# Reading an antibody interface through its substitutions

The target is a Cro/Cl family transcriptional regulator from Comamonadaceae: MKHAAFAKRASTEAGGPTALARALGKSPSEISQWISGRRPIPAACAASLEKLTSVTRQDLFPDQYTQIWPELAQPSTPGKEVGND

The starting antibody Fv, its heavy (HC) and light (LC) chains each numbered sequentially: VH: QVQLVQSGAEVKKPGASVKVSCKASGYTFTNQPIHWVRQAPGQGLEWMGTILKDPSYKNYAQKFQGRVSMTRDTSTSTVYMELSSLRYEDTAVYYCARFGGYYRDDSGNYYGISSAYWGQGTLVTVSS VL: QSVLTQPASVSGSPGQSITISCTGTSSDPLAYSSVSWYQQHPGKAPKLMIYEDSERASGVSSRFSGSKSGNTASLTISGLQAEDEADYYCFSDLKNDNLVFGGGTKLTVL

Folding the sequences together gives this model.
Amino acid sequence: MKHAAFAKRASTEAGGPTALARALGKSPSEISQWISGRRPIPAACAASLEKLTSVTRQDLFPDQYTQIWPELAQPSTPGKEVGND
Amino acid sequence: QVQLVQSGAEVKKPGASVKVSCKASGYTFTNQPIHWVRQAPGQGLEWMGTILKDPSYKNYAQKFQGRVSMTRDTSTSTVYMELSSLRYEDTAVYYCARFGGYYRDDSGNYYGISSAYWGQGTLVTVSS
Amino acid sequence: QSVLTQPASVSGSPGQSITISCTGTSSDPLAYSSVSWYQQHPGKAPKLMIYEDSERASGVSSRFSGSKSGNTASLTISGLQAEDEADYYCFSDLKNDNLVFGGGTKLTVL
Repeated sequence: MKHAAFAKRASTEAGGPTALARALGKSPSEISQWISGRRPIPAACAASLEKLTSVTRQDLFPDQYTQIWPELAQPSTPGKEVGND
Repeated sequence: QVQLVQSGAEVKKPGASVKVSCKASGYTFTNQPIHWVRQAPGQGLEWMGTILKDPSYKNYAQKFQGRVSMTRDTSTSTVYMELSSLRYEDTAVYYCARFGGYYRDDSGNYYGISSAYWGQGTLVTVSS
Repeated sequence: QSVLTQPASVSGSPGQSITISCTGTSSDPLAYSSVSWYQQHPGKAPKLMIYEDSERASGVSSRFSGSKSGNTASLTISGLQAEDEADYYCFSDLKNDNLVFGGGTKLTVL
């Protein structure tokens, strides 16, 4: 349930599922469905999540993101986290 | 290694404001969500709020709504927390934190959550 | 008083196992929340030990384990060592708003 884990992280970063829903213009019920794993995060929400949180479009759609967003079809997609030792 | 380095200790009078800074350093710092947590002497941890990558999106704990303001300066990789109308009860160590970061390897595979990153803390003392 | 209830203190001898509980309320239950556990030694920032109820943070000893059943999350420390003496906080994103820390538990190793 990769999307559920990413939704939980995004929710924590935003200060809770209600806060995430407000930032995304979604209902809390939609966020709860993502967190529970009942529904995946829609591709249409991925750019908004990336603008707000640490969750990226590549995180959510690792095999399809360059098909969904052709502008990302470049060598070395950005997304390497801070914190290399 | 990622580090969050906070501004130094402050002594303030009741009714004043304090602004604590939190600068990220390491390989790269990107606009990441940052939380603020405080701890009064001998007390537990208290979440104050968060500022998202887009700094126009913030969420404050209801207790601090109206007294706390969080801002971000991406050019210096620094976030700020300002607490106004200070009272004696606001004496505490104030931490900035990035909860639950994760790392990708060079192939793009996830390591999972590696750690939470916390600043060293900033003591704010409110006294006459 | 935090809405997440922890015992104020627990103690154990070196080599024993101990468990620290964290309980939500009926209005803010933990059943649908993700629980994390933080360790804090005096004068230091908290350190993440457990996330998502039971996942161990990177570099954390396998002596630390987390679980959640119903409205109660538990942190279990096996093979207790002197360095485990610290304060422990549960942390959760409650459904209706705000992130919250439990009141904290002081672990003493005798």

All structures and binding effects here are computed, and none is measured.

## The heavy-chain loops

Q: HC Y27 grazes target D85, and HC D54 forms a salt bridge with target K51. Is predicted binding lost with Y to V at position 27 and D to G at 54?

A: Yes, it declines sharply, and no reliable complex emerges. Glycine cannot keep the salt bridge, though either substitution could be responsible.

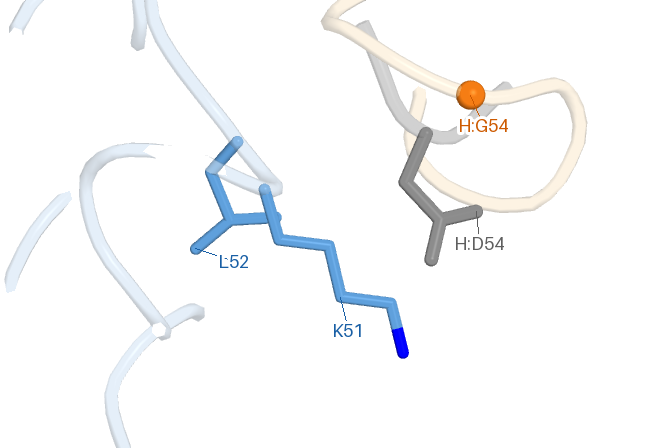
HC D to G at 54 near target K51 and L52, with old side chains gray, new ones orange and target residues blue. These views use one predicted model apiece and draw its polar contacts as dashes; the discussion ignores those that don't recur across predictions.

Q: HC Y102 rests on target R9; LC D93 skims target S11, T12 and P17. How would binding shift with Y to R at HC position 102 and D to N at LC 93?

A: It would likely weaken. HC R102 reaches target F6 and D85 but sits near R9, whose like charge may repel it.

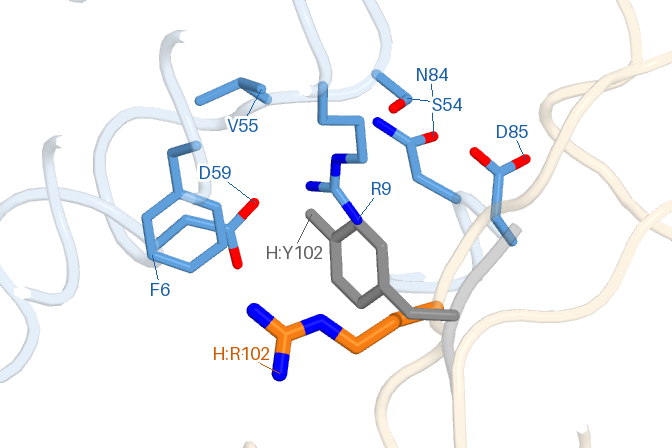
HC Y to R at 102 among target F6, R9 and D85.

Q: HC T30 has no stable contact, Y57 lies against target A23 and L52, and R104 pairs with target D59. Which way does affinity move with T to P at position 30, Y to V at 57 and R to S at 104?

A: Neither way; predicted affinity is about unchanged. The binder repositions, and valine still touches target L52. Serine gives up the salt bridge, suggesting it is dispensable.

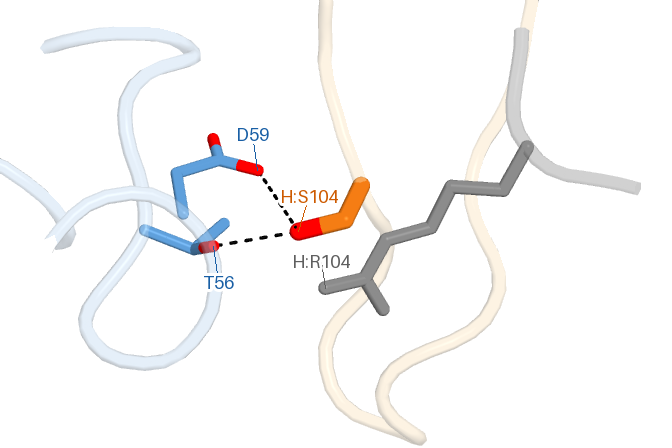
HC R to S at 104 near target T56 and D59, with the old binder superimposed on the new pose.

Q: HC F29 grazes target V82, and HC Y102 rests on target R9. Is it neutral to change F to L at position 29 and Y to F at 102?

A: Yes, roughly neutral in the prediction. Both contacts fade as the pose moves, but HC R98 gains a salt bridge with target E13, perhaps compensating.

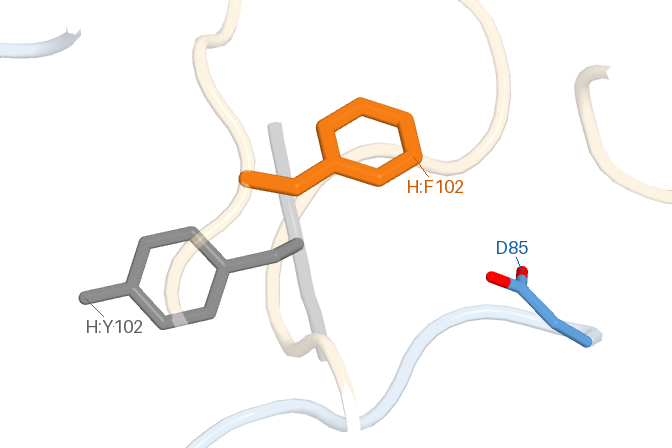
HC Y to F at 102 with target D85, the old binder overlaid on the new pose.

## HC position 57 and the light-chain edge

Q: HC Y57 covers target A23 and L52, while LC D93 skims target P17. Is predicted binding lost with Y to W at HC position 57 and D to H at LC 93?

A: Yes, it declines. Tryptophan keeps both partners and histidine settles on target P17, but HC N59 loses its hydrogen bond to target R22. The larger ring may disturb its neighbours.

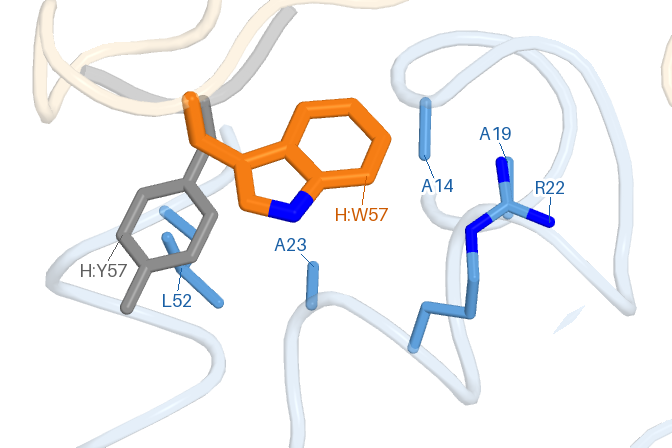
HC Y to W at 57 near target R22, A23 and L52.

Q: HC G100 brushes target R9, and LC E52 brushes target A5. How would binding shift with G to Y at HC position 100 and E to M at LC 52?

A: It would likely weaken. Tyrosine meets target R9 and T12, and methionine meets A5, so the contacts leave the decline unexplained.

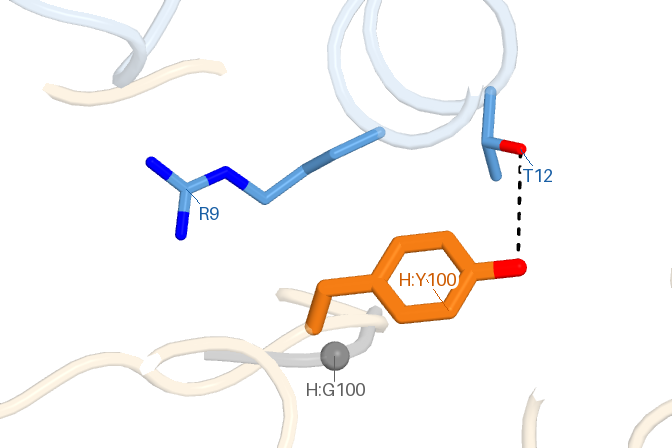
HC G to Y at 100 beside target R9 and T12.

Q: HC Y57 covers target A23 and L52; HC G108 and LC P29 have no lasting contacts. Which way does affinity move with Y to F at HC position 57, G to R at HC 108 and P to V at LC 29?

A: Upward; affinity likely rises, and this variant becomes the current lead. Phenylalanine keeps both nonpolar partners, which plausibly need no hydroxyl. Arginine touches target K2 despite their like charges, and valine stays uninvolved. No substitution can be credited alone.

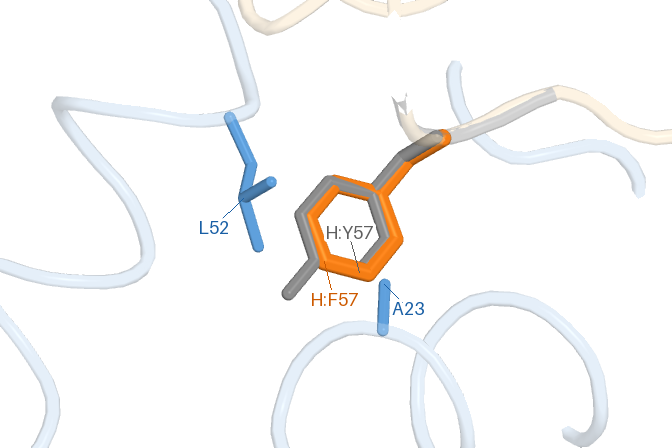
HC Y to F at 57 against target A23 and L52.

Q: HC F57 now covers that patch, and LC E52 still brushes target A5. Is it neutral to change F to W at HC position 57 and E to L at LC 52?

A: No, it is predicted to be detrimental. Leucine reaches target K8. Tryptophan extends to target R22 while LC D97 loses its salt bridge there, again suggesting crowding.

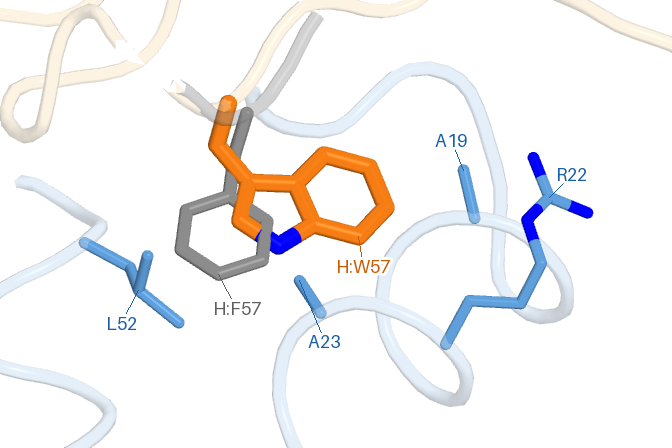
HC F to W at 57 near target A19, R22, A23 and L52.

## CDR-H2 and CDR-L3

Q: HC K53 hydrogen-bonds to the backbone of target E50, L52 and T53; LC L99 touches target T12 and G15. Is predicted binding lost with K to T at HC position 53 and L to P at LC 99?

A: Yes, it falls steeply. The pose moves, threonine keeps only target L52, and proline only G15. Threonine is probably too short to replace lysine's bonds to backbone carbonyls.

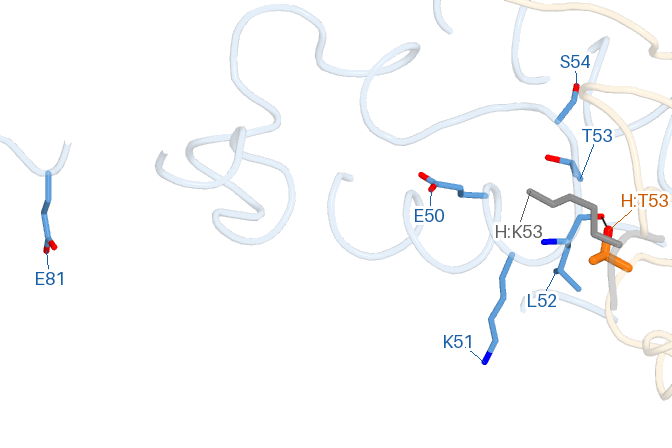
HC K to T at 53 beside target E50, L52 and T53.

Q: HC L52 nestles against target A14 and L52, and HC Y110 against target K2 and F6. How would binding shift with L to N at position 52 and Y to R at 110?

A: It would likely weaken greatly; no dependable pose is found. Polar asparagine may suit the nonpolar patch poorly, and arginine may repel target K2.

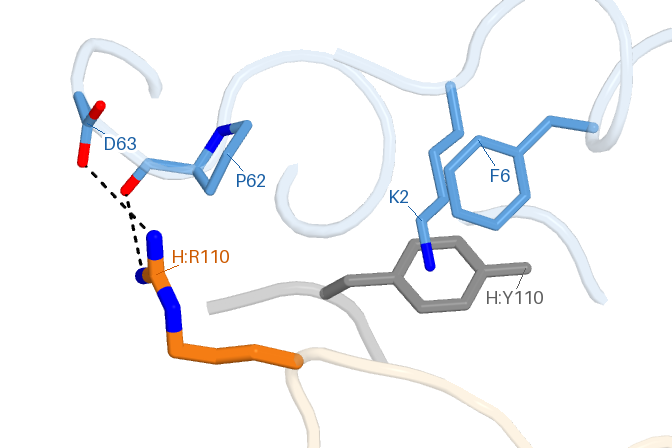
HC Y to R at 110 near target K2 and F6.

Q: HC L52 fills that same patch, whereas HC Y103 has no regular partner. Which way does affinity move with L to P at position 52 and Y to H at 103?

A: Downward; affinity likely drops a long way. Histidine stays free, proline loses target A14, and the binder shifts, breaking HC T50's bond to target E13. Leucine's reach seems important.

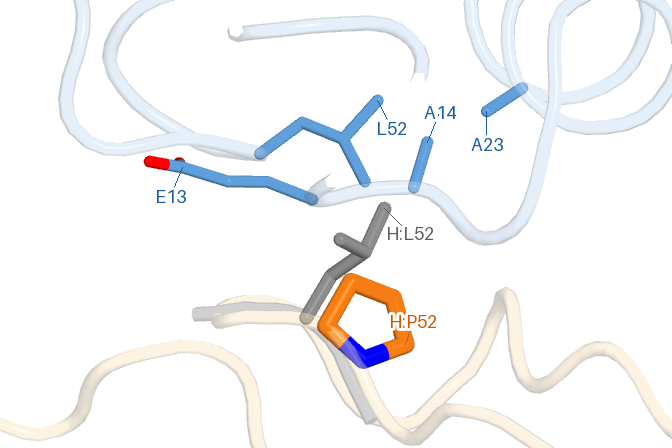
HC L to P at 52 among target E13, A14 and L52.

Q: Neither HC G101 nor LC N96 holds a contact. Is it neutral to change G to S at HC position 101 and N to G at LC 96?

A: No, it is predicted to be beneficial, and this variant becomes the current lead. Serine grazes target R9. LC G96 and N98 form backbone hydrogen bonds with target T18 and G15, respectively; glycine's flexibility may let the loop approach.

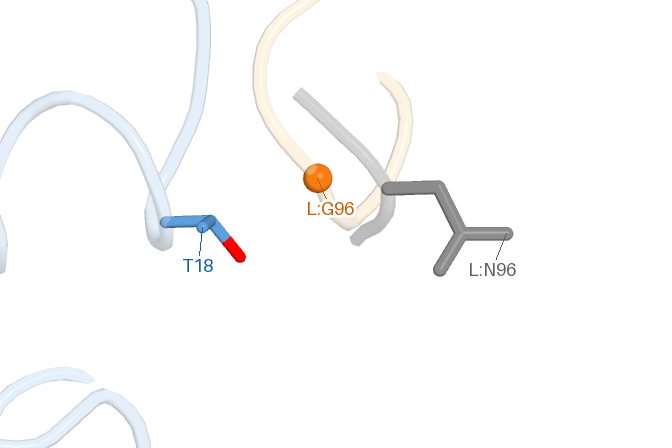
LC N to G at 96 beside target T18.

Q: HC Y102 now leans on target F6, and LC G96 bonds to target T18. Is predicted binding lost with Y to V at HC position 102 and G to N at LC 96?

A: Yes, it declines. Valine touches target R9 instead, and both new LC backbone bonds disappear, consistent with a role for glycine.

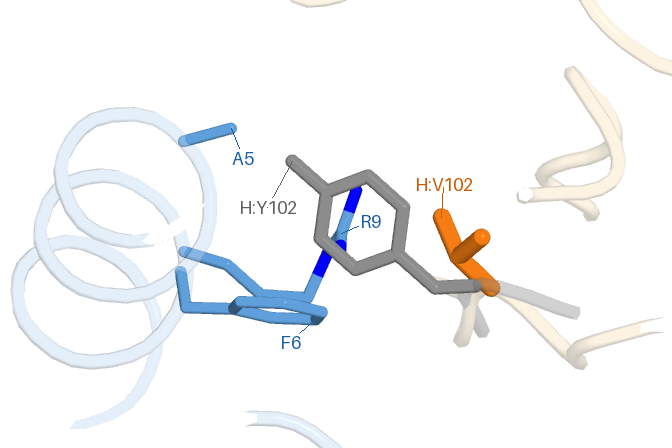
HC Y to V at 102 near target A5, F6 and R9.

## The rim and core of the interface

Q: HC F29 lies along target V82 to D85, and HC F57 covers target A23 and L52. How would binding shift with F to K at position 29 and F to E at 57?

A: It would likely weaken considerably. Lysine touches only target E81. Glutamate keeps both partners, but a charge against nonpolar residues is probably costly.

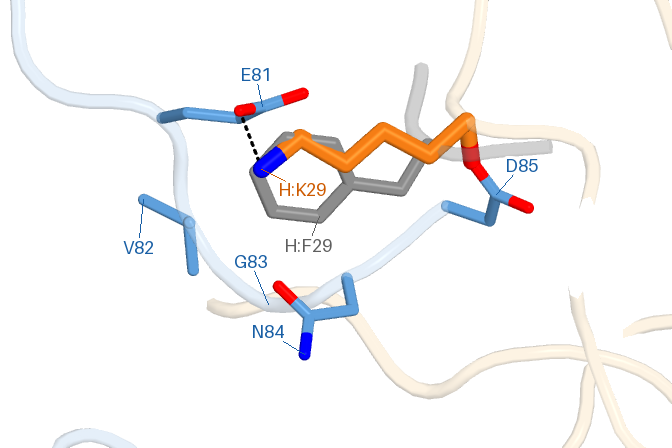
HC F to K at 29 beside target E81 to D85.

Q: HC T50 bonds to target E13's backbone and touches A14; LC D93 skims target T12 and P17. Which way does affinity move with T to S at HC position 50 and D to P at LC 93?

A: Downward; affinity likely drops. Proline rests on target T12, while serine loses the hydrogen bond. Threonine's methyl may both pack and orient its hydroxyl.

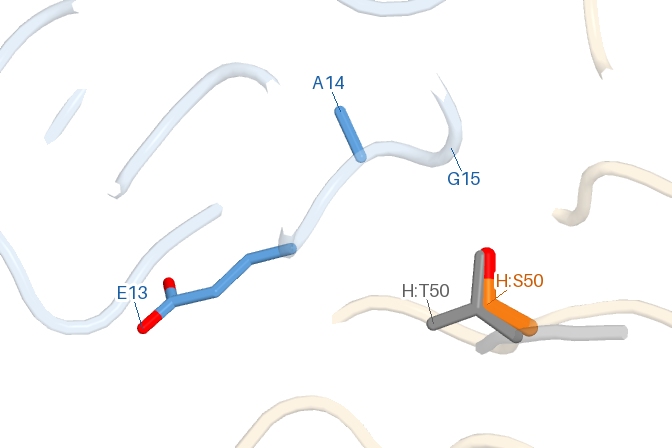
HC T to S at 50 near target E13, A14 and G15.

Q: HC R104 pairs with target D59, and LC G96 bonds to target T18. Is it neutral to change R to E at HC position 104 and G to N at LC 96?

A: No, it is predicted to be detrimental. Neither new residue holds a contact. Since the earlier variant with HC S104 fares acceptably, the lost LC backbone bonds or repulsion from target D59 seem likelier causes than the missing salt bridge.

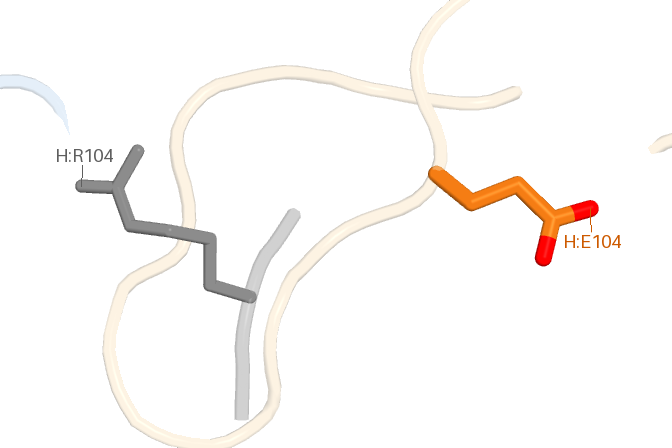
HC R to E at 104, the old binder overlaid on the new pose, with no target residue near enough to draw.

Q: HC G100's backbone bonds to target R9, and LC L94 has no stable partner. Is predicted binding lost with G to E at HC position 100 and L to W at LC 94?

A: No, it is gained, and this variant becomes the current lead. The backbone bond persists, and tryptophan finds no partner. Glutamate may complement target R9's charge, but no salt bridge appears, so the cause is uncertain.

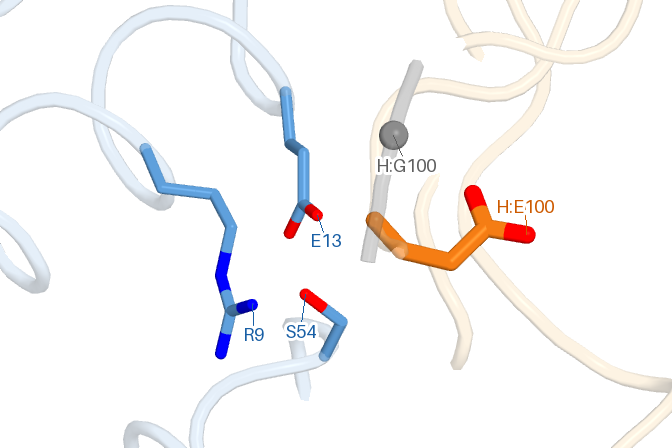
HC G to E at 100 near target R9, E13 and S54.

Q: HC L52 touches target E13, A14 and L52, and HC F99 touches target T12. How would binding shift with L to K at position 52 and F to I at 99?

A: It would likely weaken drastically, leaving no trustworthy pose. Burying lysine's charge in the nonpolar patch is a plausible cause, though isoleucine may contribute.

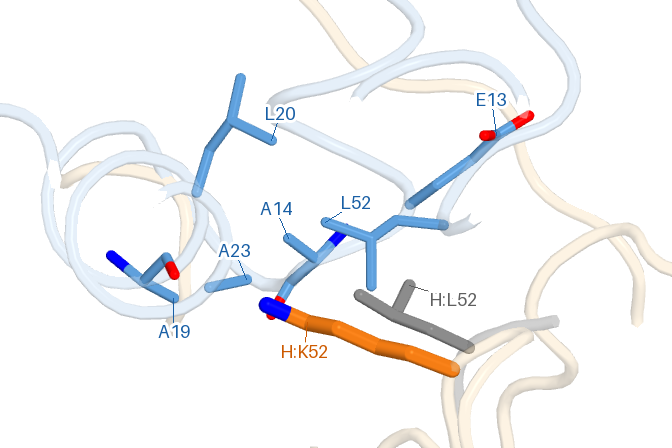
HC L to K at 52 near target E13, A14 and L52, with the variant overlaid on the earlier pose.

## The whole interface

The current lead is the best design overall, with a confidently modelled interface and far better predicted binding than the start. It carries HC F57, E100, S101 and R108, and LC V29, W94 and G96.

Its sequence is: VH: QVQLVQSGAEVKKPGASVKVSCKASGYTFTNQPIHWVRQAPGQGLEWMGTILKDPSFKNYAQKFQGRVSMTRDTSTSTVYMELSSLRYEDTAVYYCARFESYYRDDSRNYYGISSAYWGQGTLVTVSS VL: QSVLTQPASVSGSPGQSITISCTGTSSDVLAYSSVSWYQQHPGKAPKLMIYEDSERASGVSSRFSGSKSGNTASLTISGLQAEDEADYYCFSDWKGDNLVFGGGTKLTVL

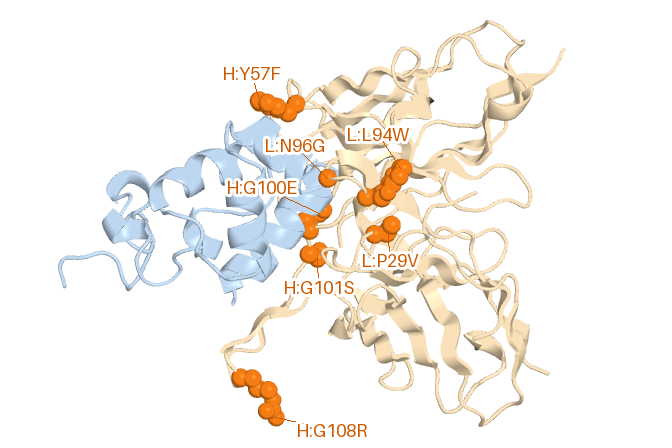
The final complex, with the target pale blue, the binder pale orange and side chains that differ from the start as orange spheres.

Because substitutions always come in groups, individual preferences remain inferences. The predictions favor covering target A14, A23 and L52 with nonpolar side chains: leucine at HC 52 and phenylalanine at HC 57. They also favor bonding to exposed target backbone, through threonine at HC 50, long, positive lysine at HC 53, and a CDR-L3 with glycine at LC 96. Near target R9, they favor an aromatic ring at HC 102 and accommodate glutamate at HC 100.

They disfavor polar residues or proline at HC 52, charge or tryptophan at HC 57, and shorter side chains at HC 50 and 53. Variants replacing LC E52 or D93 also fare worse, even when they add contacts.